Interviewer: The target is the MGS-like domain of the bifunctional purine biosynthesis protein PurH from Burkholderia mallei: MIKQALISVSDKTGIVDFAKALSALGVKLLSTGGTAKLLADAGLPVTEVADYTGFPEMLDGRVKTLHPKVHGGILARRDLPEHMQALEAHGIPTIDLLVVNLYPFVQTIAKDDCTLADAIENIDIGGPTMLRSAAKNHRDVTVVV

The starting design is a 75-residue minibinder: RRRLSPEDWERLRSLLDRLFDRYGNGDPDLFAALSADELGFLSSNRQDFIVAILKSPDFSYGAASAIIRGLRENR

Where do they meet?

Designer: The binder's second and third helices and their connecting loop cover a largely hydrophobic patch that includes target Phe18, Leu25, Leu97, Val99 and Val144, with polar Thr142 alongside. The structures are predicted, and every change in binding is computed from them rather than measured.

Interviewer: Binder Leu54, in helix 2, rests against target Phe18, Leu97, Thr142 and Val144. Should L54Q go into affinity maturation?

Designer: No; it is predicted to undermine binding severely. The mutant cannot be placed reliably on the target, probably because a polar amide suits this greasy patch poorly. The starting design remains the parent, meaning the best so far.

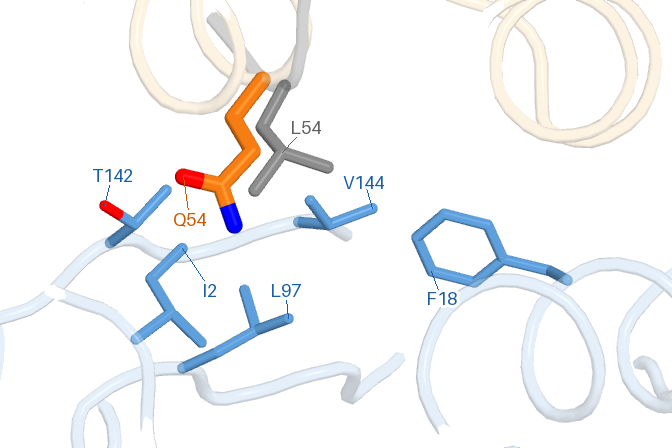
L54Q overlaid on the parent's pose, with the old side chain gray, the new one orange, and target Ile2, Phe18, Leu97, Thr142 and Val144 blue. Dashes in these pictures mark polar contacts in a single prediction; the discussion ignores those that don't recur across predictions.

Interviewer: Binder Val51, also in helix 2, only grazes target Ile2 and Thr142. How does V51Q alter the interaction?

Designer: The predicted interaction is enhanced. Glutamine hydrogen-bonds to target Thr142, apparently supplying reach and polarity that valine lacks. This mutant becomes the parent.

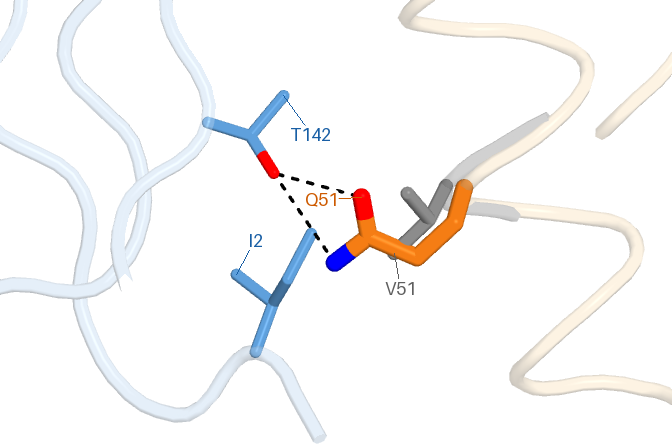
V51Q beside target Ile2 and Thr142.

Interviewer: One turn along, binder Lys55 leans on target Thr142. Would K55R raise or lower binding relative to the parent?

Designer: Neither; predicted binding is about the same. Arginine hydrogen-bonds to target Thr142 and the backbone of His138 and Val141, but those bonds may only replace bonds to water. Lysine stays.

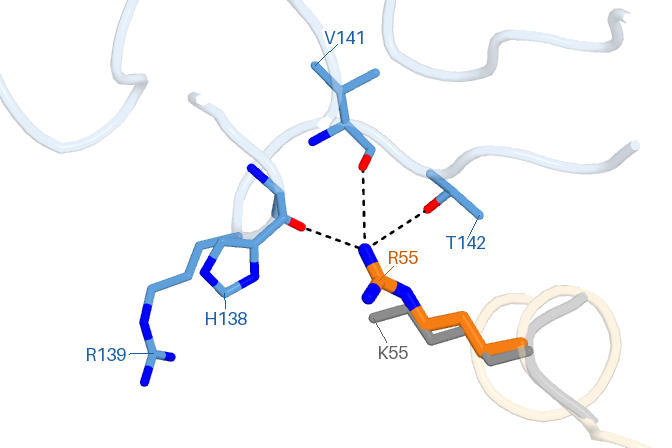
K55R with target His138, Arg139, Val141 and Thr142.

Interviewer: L54V shortens the binder leucine that meets target Phe18, Leu97, Thr142 and Val144. Should it go forward?

Designer: No; modelled binding falls sharply. Of those partners, valine keeps only Thr142, suggesting it is too short to reach the hydrophobic ones. Binder Gln47 gains a hydrogen bond to the backbone of target Ile2, which does not compensate.

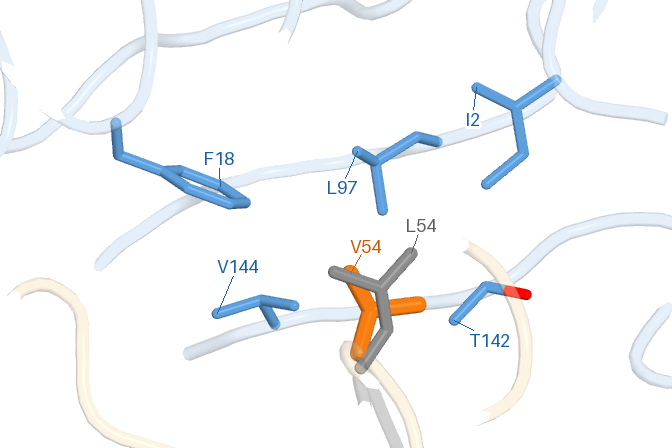
L54V among target Phe18, Leu97, Thr142 and Val144.

Interviewer: Binder Tyr61, in helix 3, lies against target Gly14, Ile15, Phe18 and Val99. What does Y61I do to the interaction?

Designer: It is diminished in the model. Isoleucine retains the other contacts but loses target Val99, so the ring's reach probably matters. Tyrosine stays.

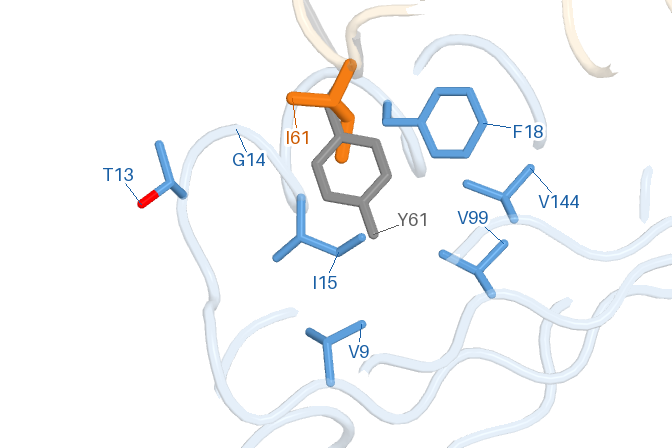
Y61I with target Gly14, Ile15, Phe18 and Val99.

Interviewer: Binder Arg3, in the N-terminal loop, has no lasting contact with the target. Would R3Y raise or lower binding?

Designer: Neither, by prediction. Tyrosine finds no stable partner either, which likely explains it, and the parent stands.

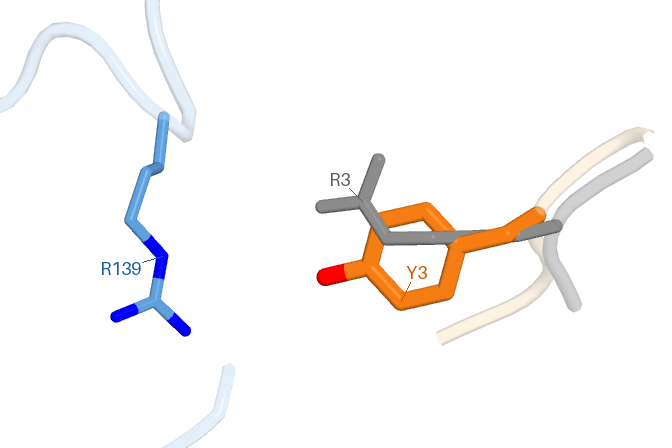
R3Y with target Arg139.

Interviewer: Binder Arg72, in helix 3, sits against target Ala24 and Leu25 and hydrogen-bonds to that alanine's backbone. Is R72W worth carrying forward?

Designer: No; it is expected to weaken binding. Tryptophan loses the hydrogen bond and merely brushes both residues. Arginine's flexible stem and polar tip seem to fit this helix end better than a rigid ring.

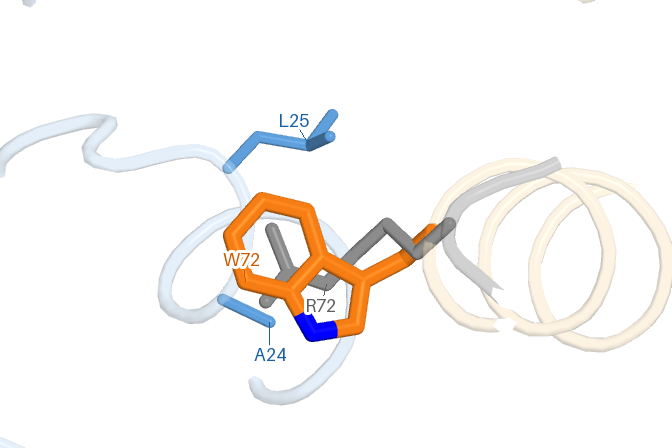
R72W beside target Ala24 and Leu25.

Interviewer: L54W enlarges the binder leucine lying on target Phe18, Leu97, Thr142 and Val144. How does the interaction change?

Designer: It is predicted to be greatly diminished, so leucine stays. Tryptophan touches target Ile2, Phe18, Leu22 and Thr142, giving up Leu97 and Val144. Binder Gln51 and Lys55 also lose their hold on target Thr142, suggesting that the bulk disturbs neighbouring residues.

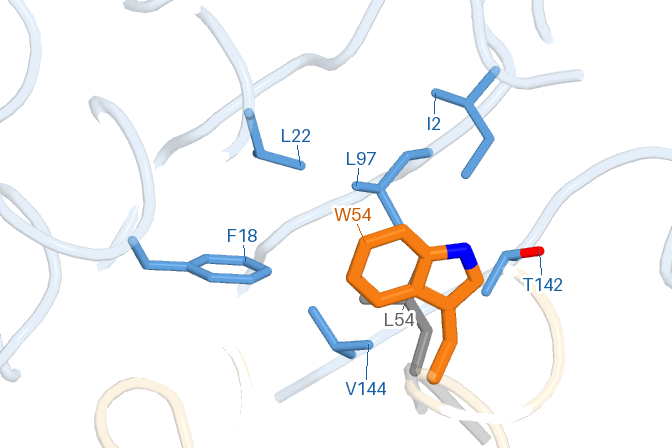
L54W among target Ile2, Phe18, Leu22, Leu97, Thr142 and Val144.

Interviewer: Y61A removes the binder ring that contacts target Gly14, Ile15, Phe18 and Val99. Would binding rise or fall?

Designer: It is expected to fall steeply. Alanine reaches only target Gly14, presumably leaving the hydrophobic surface uncovered. The replacement is dropped.

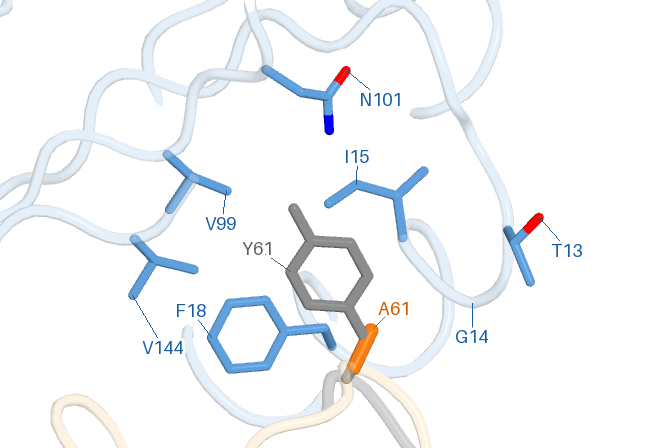
Y61A with target Gly14, Ile15, Phe18 and Val99.

Interviewer: Should Y61G, replacing that same tyrosine against target Phe18 and its neighbours, enter maturation?

Designer: No; computed binding is far weaker, and no dependable bound arrangement emerges. Glycine offers no side chain for packing and may also loosen helix 3.

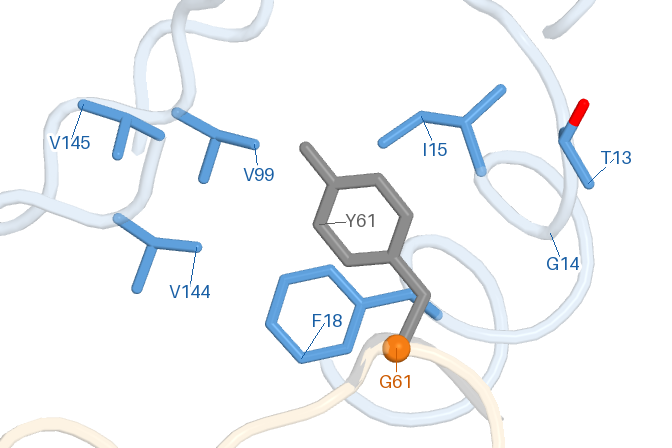
Y61G overlaid on the parent's pose, with target Gly14, Ile15, Phe18 and Val99.

Interviewer: Y61S puts a small hydroxyl side chain where the binder's tyrosine spans target Gly14, Ile15, Phe18 and Val99. What is the effect?

Designer: The modelled interaction is much diminished, so tyrosine remains. Serine touches target Phe18 and hydrogen-bonds to the backbone of Thr13, but that apparently cannot repay the lost packing.

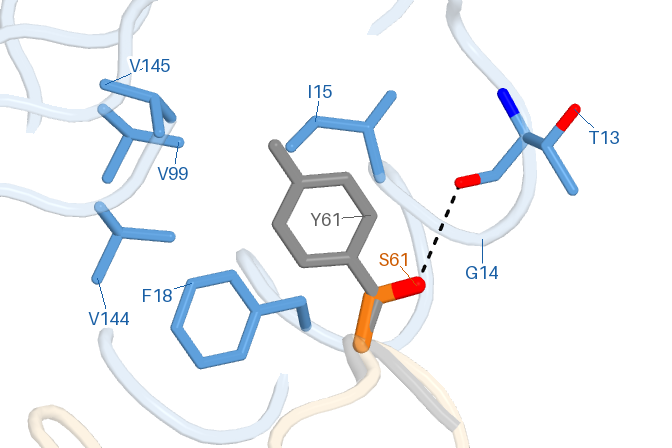
Y61S with target Thr13, Gly14, Ile15, Phe18 and Val99.

Interviewer: Would R3K, at the binder loop arginine with no regular target partner, raise or lower binding?

Designer: Neither; binding is predicted to hold level. Lysine also makes no persistent contact, consistent with a position outside the interface. The parent keeps arginine.

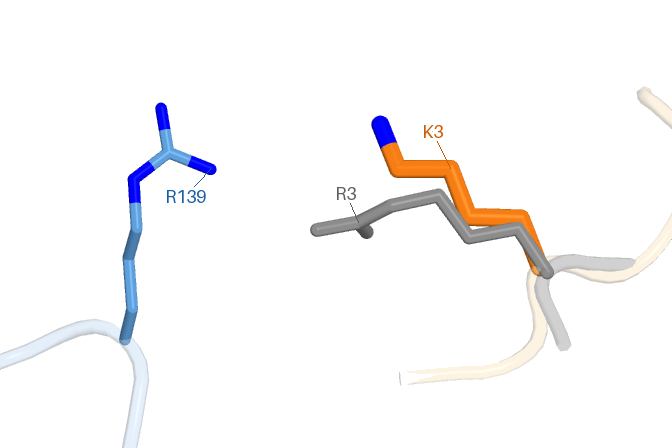
R3K with target Arg139.

Interviewer: Y61D swaps the binder tyrosine on target Gly14, Ile15, Phe18 and Val99 for aspartate. Should it be included?

Designer: No; predicted binding suffers badly, and the mutant's position on the target is uncertain. A short, charged side chain probably both forfeits the packing and resists burial.

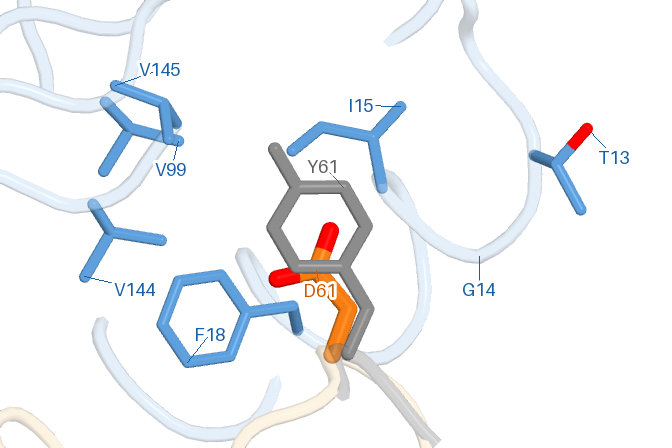
Y61D overlaid on the parent's pose, with target Gly14, Ile15, Phe18 and Val99.

Interviewer: L54N puts a similarly sized residue where the binder's leucine meets target Phe18, Leu97, Thr142 and Val144. How does the interaction respond?

Designer: It is computed to be far weaker, with no trustworthy bound structure, and leucine is retained. Together with the glutamine, valine and tryptophan mutants, this suggests that the site needs both hydrophobicity and a matching shape.

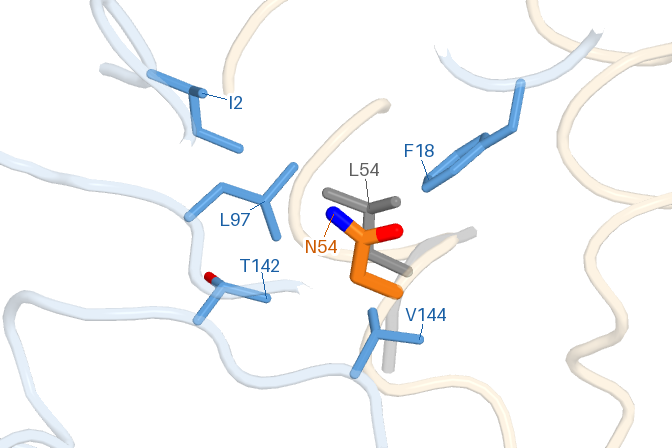
L54N overlaid on the parent's pose, with target Phe18, Leu97, Thr142 and Val144.

Interviewer: Binder Asn25, in helix 1, makes no sustained target contact. Would N25R move binding up or down?

Designer: Neither, in the model. Arginine does not engage the target either, so the added charge is probably too distant to matter. The parent is unchanged.

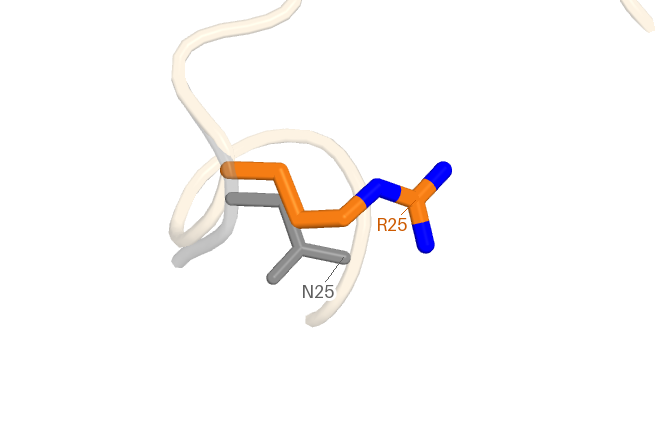
N25R, with no target residue near enough to draw.

Interviewer: Binder Arg46, in helix 2, just skims target Leu25. Should R46N go into maturation?

Designer: It is optional; predicted binding seems unaffected. Asparagine loses that glancing contact, which presumably contributes little. The replacement is not carried forward.

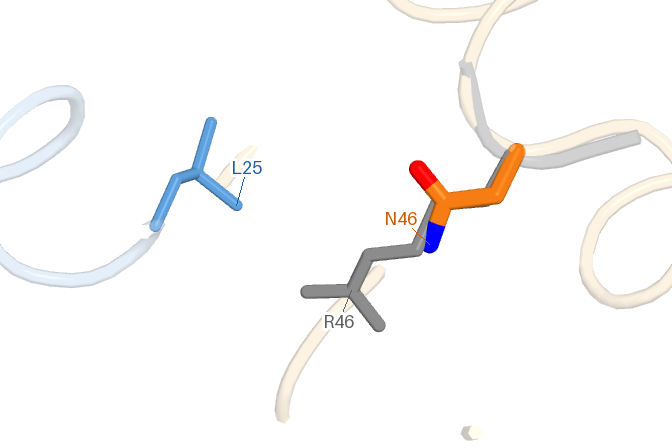
R46N with target Leu25.

Interviewer: Binder Ser65, in helix 3, touches target Asp17 and hydrogen-bonds to the backbone of target Phe18. How does S65A alter the interaction?

Designer: The predicted interaction is enhanced, and this mutant becomes the parent. Alanine still touches target Asp17 but loses the hydrogen bond, so the contacts do not explain the gain. It may stabilize the helix or cost less to bury than a hydroxyl.

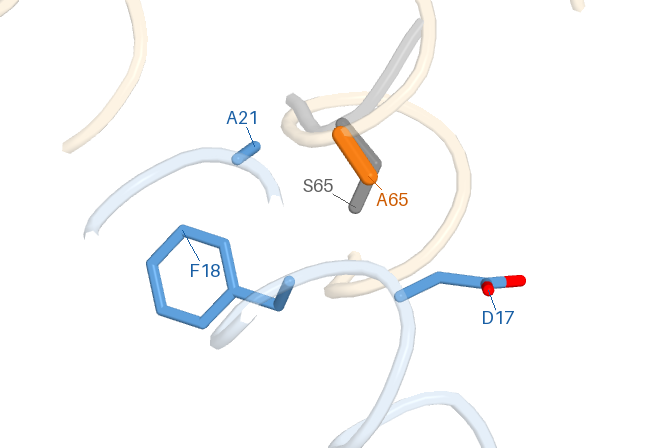
S65A beside target Asp17, Phe18 and Ala21.

Interviewer: Which design is best overall?

Designer: V51Q/S65A, which has a confidently modelled interface and is predicted to bind far better than the starting design: RRRLSPEDWERLRSLLDRLFDRYGNGDPDLFAALSADELGFLSSNRQDFIQAILKSPDFSYGAAAAIIRGLRENR

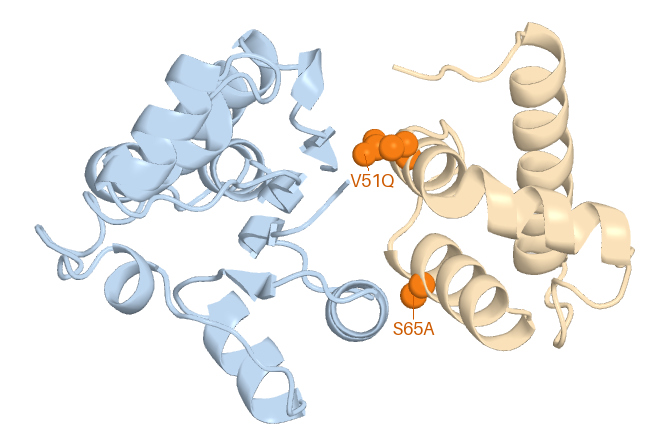
The final complex, with the target pale blue, the binder pale orange and the V51Q/S65A side chains as orange spheres.

Interviewer: What does this target want from a binder?

Designer: The predictions favor a hydrophobic core around target Phe18, carried by binder Leu54 and Tyr61. Position 54 suits leucine's shape, and the shorter, bulkier and polar replacements all fare far worse. Position 61 suits a large ring that reaches target Val99; isoleucine costs less there than tiny, polar or charged residues. Binder Ile50, Phe59, Ala64 and Ile68 extend the packing, though no mutant tests them.

Around that core, the predictions favor binder Gln51 bonding to target Thr142, a small nonpolar alanine at 65, and arginine at 72 reaching the backbone of target Ala24. Lysine and arginine serve about equally at 55, and the replacements at 3, 25 and 46 make little difference. They argue against trading core packing for a hydrogen bond, putting polar groups on the hydrophobic patch, or adding bulk that displaces neighbouring contacts.